The surface that the binder covered on the target, an SCP2 domain-containing protein from Chloroflexota, combined a largely hydrophobic helical patch with a short strand and adjoining loop glycines. The binder was a nanobody (VHH) of 115 residues. All structures, and every judgement of stronger, weaker or unchanged binding, were computed rather than measured.

Target sequence: MPLTIAELMSKMPGAFLPEKATGVDAVVHFKFTGTEPGEWNATIREGKCEVAQGIPRKEPNMTLTADSADYIKIFTGELDGMKAFMEGKIKLGGDLNLAMKLMQMFKIR

Starting nanobody: QLQLVESGGGLVQAGGSMRLSCAASRNDGEMLIGWHRQAPGKQRELVAKIFLDYTLYADSVKGRFTISRDNTKNTVYLQMNSLKVEDTAVYYCAAYVIKNGQSYWGQGTQVTVSS

In silico complex, binder last:
């Protein structure tokens, strides 16, 4: 069965690499378009990542916008994240340092 | 508002070289910035983009065009070598500013390559 956005987001805490997030205390807003549109948020704090559906309660430190299918390919390693950004397949807004770290905080599956 | 000003266009003979400049009116932080072009009767197409040390080129210009930037001048350059008549177009600078998530476009500069 193909991976869904809901399944991917549920897997993000397990794919999280705490050693790549040392000192990070941040909220990330995910905006998905395409076949599985929706909004999700991640809270990264004290070496932990929690993910929930919906708009974040706190002002996010950064926002990632992408077509849902493209984001799935990035998470599975089928599509390189920096290449996707350069091609305009993902949009990153906000804290640049966090955006760069975010690309490294999760195990590619 | 951030403004992008292109310069350096003009008339050049085929096989020649030309350098375009795109100056940003202020430093709004890191940008994904580059060049697009539109030939008469054609759709606008990507030419090249640069972000930090990463570059992306259209296949039609690889090996002939080089994008670079001078952070001290908030300026991005497009060095165009081995120009062909097919490179004739209006060249637009475009920037995506990470901090605010906004895109900006210049007014364009004409490049005409004569045979």
């Amino acid at each position: 069965m193909p991976l869904t956005i809901a399944e991917l987001m549920s897997k993000m805490p397990g794919a999280f690499l705490p050693e790549k997030a040392t000192g990070v205390d941040a909220v990330v807003h995910f905006k998905f378009t395409g076949t599985e549109p929706g909004e999700w948020n991640a809270t990264i704090r004290e070496g932990k990542c929690e993910v929930a559906q919906g708009i974040p309660r706190k002002e996010p430190n950064m926002t990632l916008t992408a077509d849902s299918a493209d984001y799935i390919k990035i998470f599975t390693g089928e599509l390189d994240g920096m290449k996707a950004f350069m091609e305009g397949k993902i949009k990153l807004g906000g804290d640049l340092n966090l955006a760069m770290k975010l690309m490294q905080m999760f195990k590619i599956r | 508002q951030l403004q992008l000003v292109e310069s350096g266009g003009g008339l050049v003979q085929a096989g020649g070289s030309m350098r375009l400049s795109c100056a940003a009116s202020r430093n709004d932080g890191e940008m994904l910035i580059g060049w697009h072009r539109q030939a008469p009767g054609k759709q606008r197409e990507l030419v090249a983009k640069i972000f930090l040390d990463y570059t992306l080129y259209a296949d039609s210009v690889k090996g002939r065009f080089t994008i670079s930037r001078d952070n001290t001048k908030n300026t991005v350059y497009l060095q165009m070598n081995s120009l062909k008549v097919e490179d004739t177009a209006v060249y637009y600078c475009a920037a995506y500013v990470i901090k605010n998530g906004q895109s900006y476009w210049g007014q364009g500069t004409q490049v005409t390559v004569s045979s």

Residues were numbered sequentially along each chain, without an antibody scheme. In the starting model, the binder's Leu32 (CDR1) and Phe51, Tyr54 and Leu56 (CDR2) together covered the target's Met82, Phe85, Met86 and Glu87, while binder Glu30 and Leu52 met target Leu96 and Met100, respectively. The binder's Lys49 (CDR2), Tyr96 and Ile98 (both CDR3) formed hydrogen bonds to the target backbone at Met86, Leu92 and Gly94, in that order. A script chose the replacements and applied them to the best binder so far, here called the working design.

## Variant 1

With Leu32Asn, Phe51Leu and Ile98Thr, the binder was predicted to fall far short of the working design. All three original side chains had rested on target Phe85, and the variant could not be placed reliably. Making two of them polar probably spoiled the hydrophobic cover over that ring, although the individual effects were not separated.

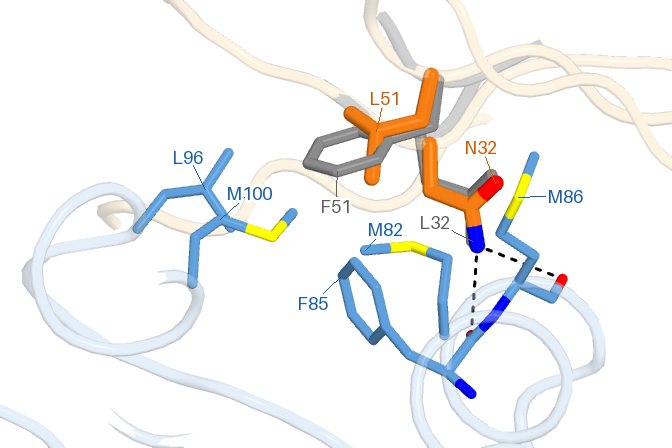
Phe51Leu and Leu32Asn, with old side chains in gray, new ones in orange, and target Met82, Phe85, Met86, Leu96 and Met100 in blue. These views use one predicted model apiece and draw its polar contacts as dashes; some don't hold up in repeat predictions, and the text doesn't count them.

## Variant 2

For predicted binding, Glu30Phe, Phe51Gly and Leu56Tyr were together very harmful, and no dependable complex emerged. Binder Phe51 had reached target Met82, Phe85, Met86 and Leu96. Glycine presumably left a cavity there, while the new rings on either side may have added crowding.

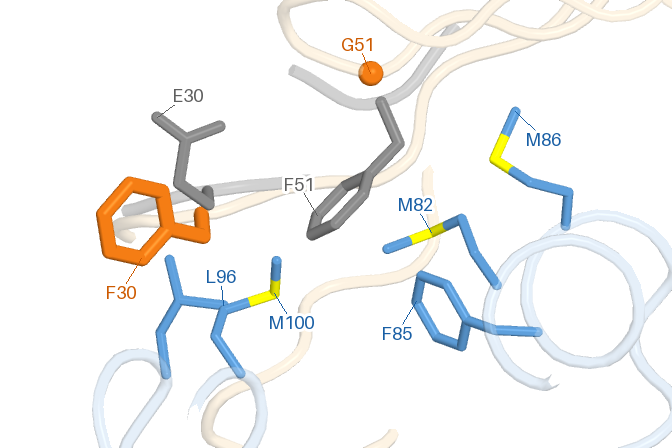
Phe51Gly and Glu30Phe, overlaid on the earlier pose, near target Phe85, Met86 and Leu96.

## Variant 3

The variant carrying Lys49Ile, Ile98Ser and Lys99Leu seemed, in the model, to bind far less strongly than the working design, and its position was uncertain. Isoleucine could not reproduce the hydrogen bond from binder Lys49 to target Met86, and serine offered little hydrophobic surface to target Phe85 and Leu96. Either loss may have contributed; binder Lys99 had only grazed target Gly94.

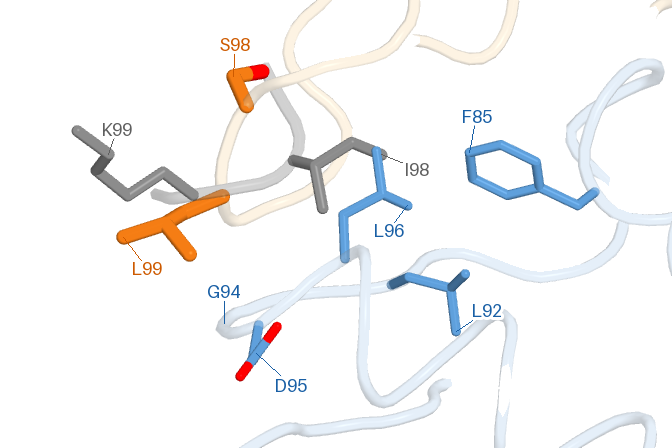
Lys99Leu and Ile98Ser beside target Phe85, Leu92, Gly94 and Leu96.

## Variant 4

With Phe51Arg, Tyr96Pro and Ile98Trp, the predicted interface was far poorer than that of the working design. Three partners of target Phe85 were altered at once, and no trustworthy arrangement was found. A buried charge, a constrained CDR3 backbone and an oversized ring were all plausible causes.

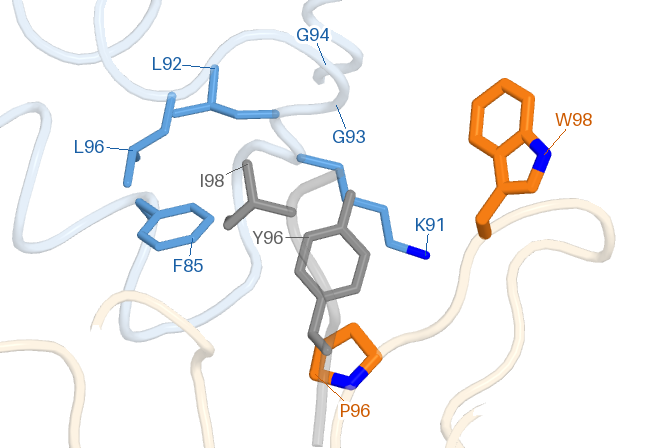
Ile98Trp and Tyr96Pro, overlaid on the earlier pose, near target Phe85, Leu92 and Gly94.

## Variant 5

When Thr55Trp, Leu56Ile and Tyr96Ile were assessed, the binder underperformed the working design in the prediction. Binder Ile56 still met target Met86 and Glu87 and added Lys83, but Trp55 only skimmed the surface. Binder Ile96 lost both the tyrosine's packing on target Phe85 and its hydrogen bond to Leu92. The nanobody shifted, losing further contacts with target Phe85, Leu96 and Met100, which suggested that the tyrosine had helped anchor it.

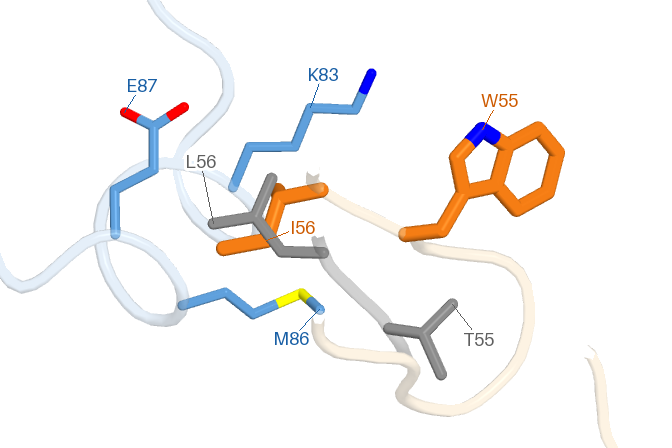
Leu56Ile and Thr55Trp beside target Lys83, Met86 and Glu87.

## Variant 6

Phe51Leu alone was of little consequence for predicted binding. Leucine gave up target Met82 but retained Phe85, Met86 and Leu96, so an aliphatic side chain apparently sufficed in place of the ring. The starting sequence remained the working design.

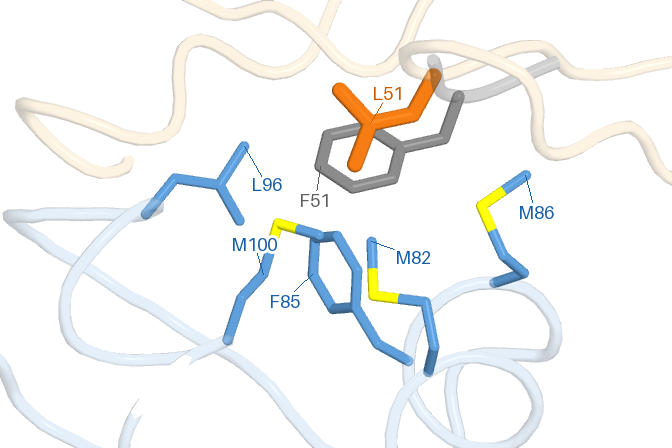
Phe51Leu among target Met82, Phe85, Met86, Leu96 and Met100.

## Variant 7

The Lys49Phe variant was expected to bind far less strongly than the working design. Phenylalanine lacked the amino group with which lysine could bond to the backbone of target Met86, and the model settled on no reliable pose. The lost bond, the bulk of the ring, or both probably accounted for this.

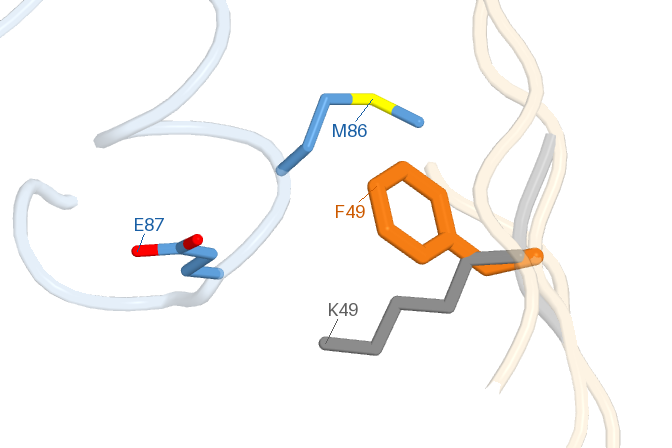
Lys49Phe, overlaid on the earlier pose, near target Met86 and Glu87.

## Variant 8

For Leu56Phe, the computed interface was much worse than that of the working design. The ring still lay against target Met86 and Glu87, but binder Phe51, Leu52 and Tyr96 lost their respective contacts with target Met82, Met100 and Phe85. The larger side chain seemed to fit only at the expense of packing elsewhere.

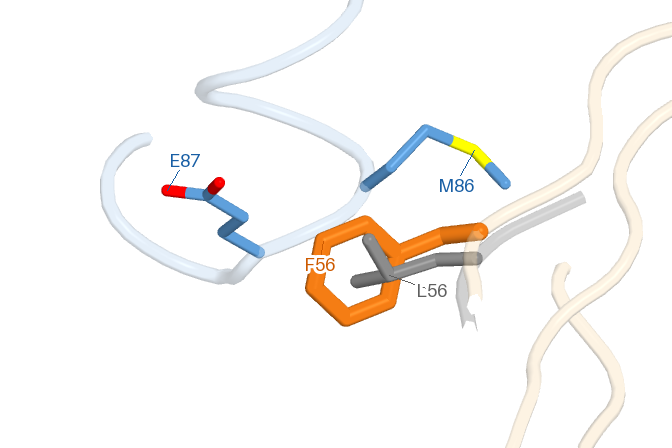
Leu56Phe beside target Met86 and Glu87.

## Variant 9

With Val97Asp, Ile98Val and Gly101Glu, the binder was predicted to outperform the working design. Binder Val98 kept the backbone hydrogen bond with target Gly94 and the contact with Phe85, while exchanging Leu96 for Leu92 and Gly93. Binder Glu101 reached target Gly93, where glycine had made no lasting contact; position 97 had no stable partner before or after.

A closer fit along the target strand may have outweighed the loss of packing by binder Leu52 on target Met100 and binder Tyr96 on target Phe85. No single replacement could be credited, and all three entered the working design.

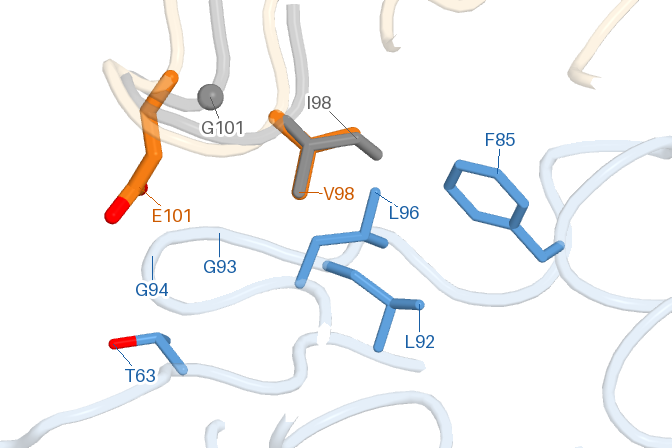
Ile98Val and Gly101Glu beside target Phe85, Leu92, Gly93, Gly94 and Leu96.

## Variant 10

Glu30Arg, Phe51Met and Leu56Thr were jointly very damaging to modelled binding, leaving no credible pose. Binder Glu30 had by now only brushed target Leu96, whereas Phe51 and Leu56 both lay on target Met86. A flexible methionine and a small, polar threonine may have covered that helix poorly, though the charge reversal could also have mattered.

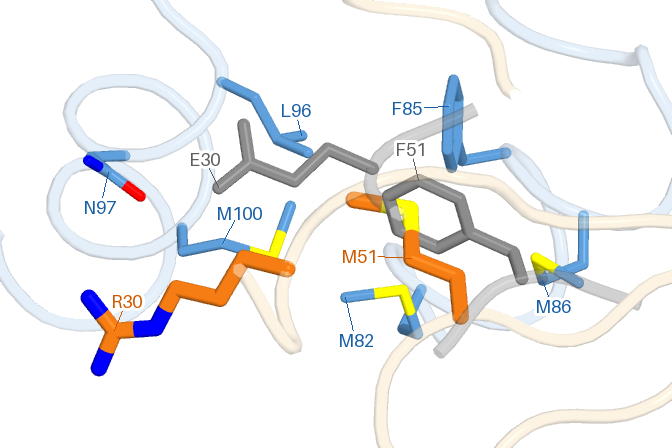
Phe51Met and Glu30Arg near target Phe85, Met86, Leu96 and Asn97.

## Variant 11

The Leu56Tyr variant appeared, by computation, to bind less strongly than the working design. Tyrosine met target Met86 and Glu87 just as leucine had, so the contacts did not explain the decline. Together with Leu56Phe, however, it suggested that aromatic rings suited this position badly.

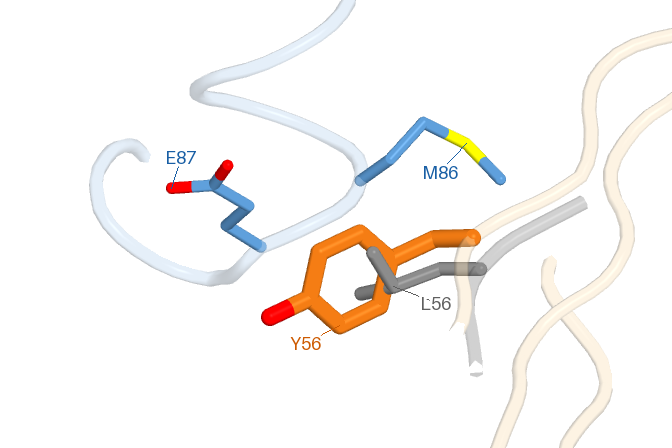
Leu56Tyr beside target Met86 and Glu87.

## Variant 12

With Phe51Leu, now made alongside the altered CDR3, the predicted interface was better than that of the working design. Leucine again released target Met82 and kept Phe85, Met86 and Leu96, and this time binder Leu52 regained target Met100. That contact had already been present in the starting design, perhaps explaining why the same replacement had been neutral there. Leu51 was carried forward.

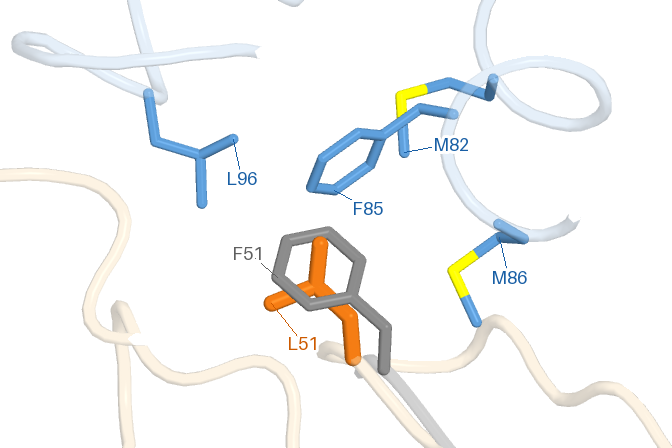
Phe51Leu among target Met82, Phe85, Met86 and Leu96.

## Variant 13

When Lys99Pro was assessed, the binder was predicted to underperform the working design. Both residues made only glancing contact with target Gly94, and binder Glu30 even gained packing on target Leu96. The contacts thus offered no explanation, although proline may have restricted the loop unfavourably.

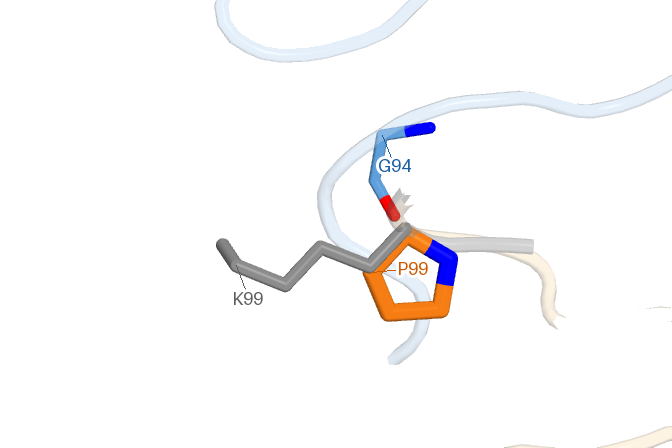
Lys99Pro beside target Gly94.

## Variant 14

For predicted binding, Glu30Asn, Leu52Arg and Lys99Pro were together beneficial. Binder Arg52 retained target Met100, added Leu96 and formed a hydrogen bond to Asn97, as befitted a long aliphatic stem with a polar tip. Binder Asn30 settled against target Leu96, which glutamate had only brushed, while Pro99 remained marginal at target Gly94.

Because Lys99Pro had been unfavourable alone, the gain probably came from one or both of the other replacements. All three were adopted into the working design.

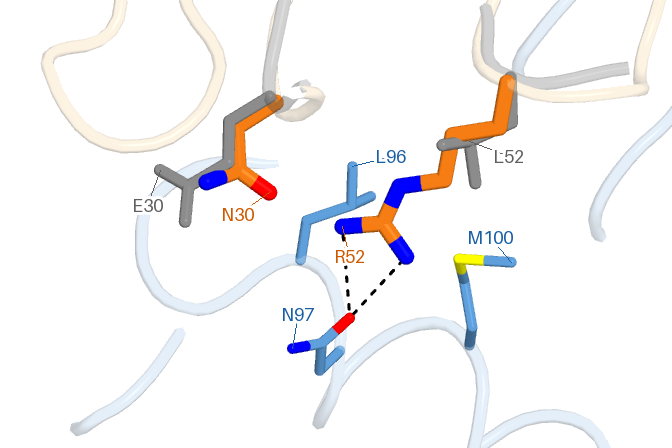
Leu52Arg and Glu30Asn beside target Leu96, Asn97 and Met100.

## Variant 15

The Tyr96His variant seemed, in the model, to bind less strongly than the working design. Tyrosine had lain against target Phe85 and Lys91 and bonded to the Leu92 backbone, whereas the shorter histidine held no steady contact. The hydrogen bond with target Gly94 passed from binder position 98 to 99, and binder Glu101 lost a salt bridge it had formed with target Lys91. The tyrosine therefore appeared to keep CDR3 aligned on the strand.

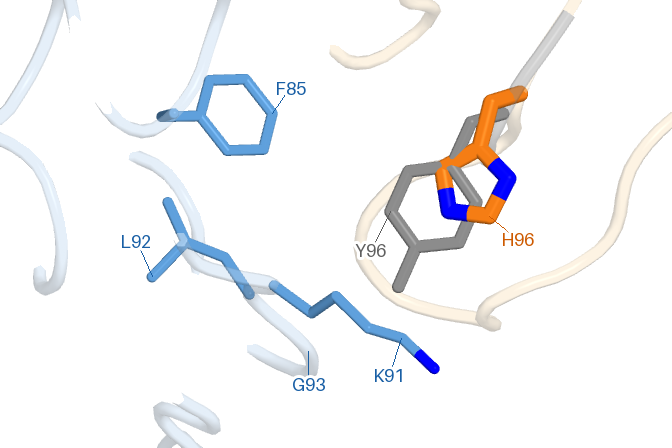
Tyr96His beside target Phe85, Lys91, Leu92 and Gly93.

## Variant 16

With Arg52Gln, Leu56Tyr and Val98Ile, the computed interface was poorer than that of the working design. Binder Gln52 lost the bond to target Asn97 and scarcely reached Leu96 and Met100. Binder Ile98 gained target Phe85 as binder Tyr96 lost it, and the salt bridge to target Lys91 disappeared. Binder Tyr56 kept leucine's contacts but had already been unfavourable alone, so the cost may have been shared.

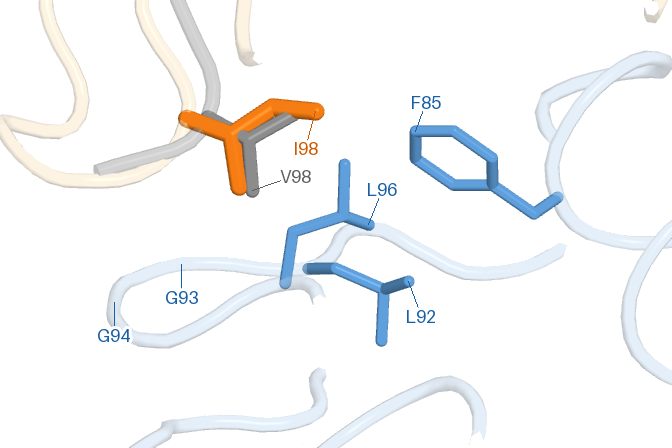
Val98Ile beside target Phe85, Leu92, Gly93, Gly94 and Leu96.

## Variant 17

With Asn30Tyr, the binder fell short of the working design in the prediction. Tyrosine stayed on target Leu96 and added a hydrogen bond to Asn97, but binder Arg52 lost its packing on target Leu96 and Met100. The ring apparently competed with the arginine for the same helix, costing more than the new bond returned.

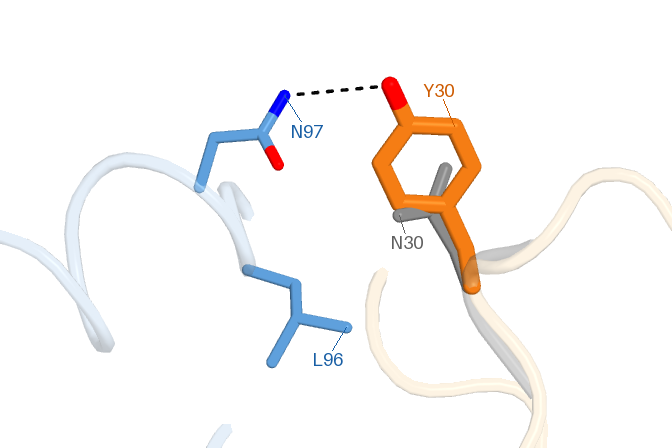
Asn30Tyr beside target Leu96 and Asn97.

## Variant 18

Tyr54Trp, Leu56Ile and Val98Asn were together highly detrimental to predicted binding. Binder positions 54 and 56 kept their partners. Asn98 preserved the backbone bond with target Gly94 and the contact with Leu96, but left Leu92 and Gly93 for Phe85. The salt bridge to target Lys91 and the packing of binder Arg52 on target Leu96 were also lost. A polar residue at 98 may have loosened the hold on the strand, although its effect was not isolated.

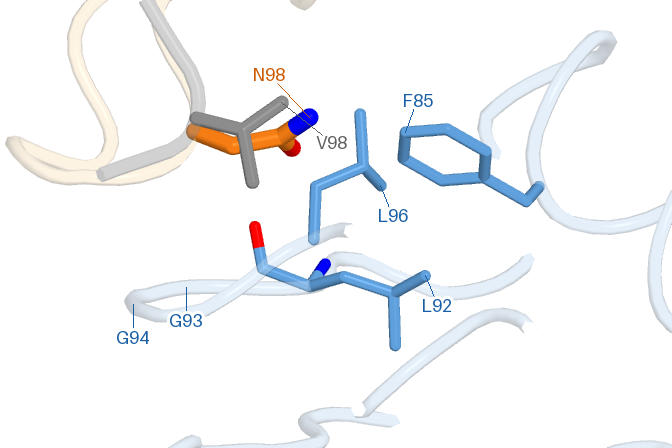
Val98Asn beside target Phe85, Leu92, Gly93, Gly94 and Leu96.

## Variant 19

The variant combining Asn30Phe, Tyr54Leu and Thr55Leu was expected to bind far less strongly than the working design. Binder Leu54 kept target Met82 and Met86 but no longer reached Met100, and position 55 still only grazed target Met86. Binder Phe30 remained on target Leu96, while Arg52 lost its packing there and on target Met100. As with Asn30Tyr, a ring at 30 may have displaced the arginine.

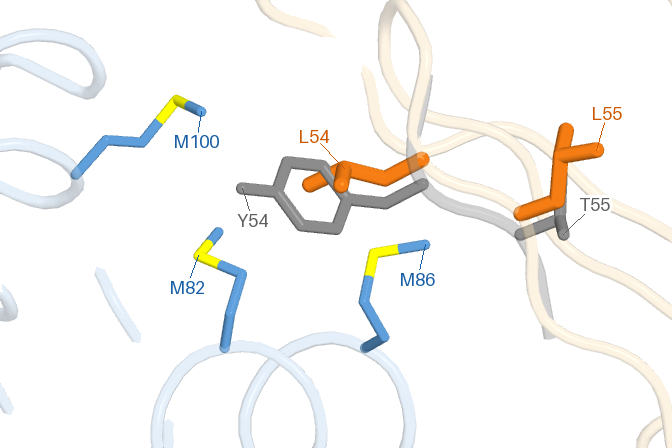
Tyr54Leu and Thr55Leu beside target Met82, Met86 and Met100.

## The resulting design

The best design was variant 14, which carried Glu30Asn, Phe51Leu, Leu52Arg, Val97Asp, Ile98Val, Lys99Pro and Gly101Glu. It was predicted to bind far better than the starting nanobody, and its interface was modelled with confidence.

Final sequence: QLQLVESGGGLVQAGGSMRLSCAASRNDGNMLIGWHRQAPGKQRELVAKILRDYTLYADSVKGRFTISRDNTKNTVYLQMNSLKVEDTAVYYCAAYDVPNEQSYWGQGTQVTVSS

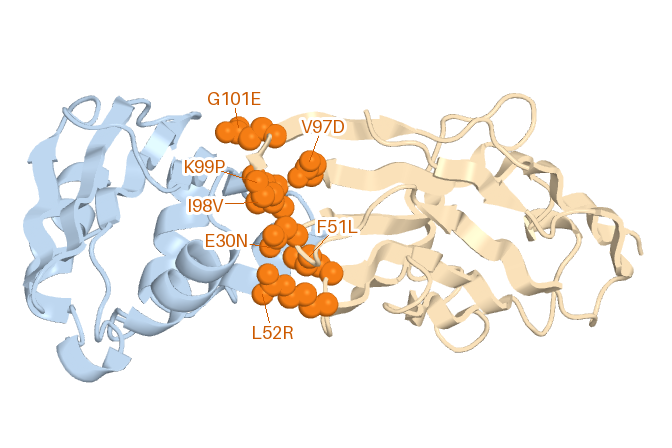
The final complex, with the target in pale blue, the binder in pale orange, and side chains that differ from the start as orange spheres.

Over the target's Met82, Phe85, Met86 and Leu96, the predictions favoured a closely fitted hydrophobic cover, supplied by binder Leu32, Leu51, Tyr54 and Leu56, with Lys49 bonding to the backbone of target Met86. Beside target Asn97 and Met100, they favoured a long side chain with a polar tip, Arg52, paired with a compact one, Asn30. Along the strand, they favoured binder Tyr96, which both packed and bonded to the backbone of target Leu92; a small hydrophobic Val98, whose backbone paired with target Gly94; and an acidic Glu101 opposite target Lys91. The residues at 30, 52, 98 and 101 were introduced in groups, so their individual contributions were less certain.

The clearest things to avoid were aromatic rings at binder positions 30, 49 and 56, and the loss of Tyr96. Proline at 99 was unfavourable alone despite being retained, and polar residues at 98 fared badly, though only tested in combinations. Overall, the predictions favoured side chains that fitted their own site while leaving their neighbours room to reach the target.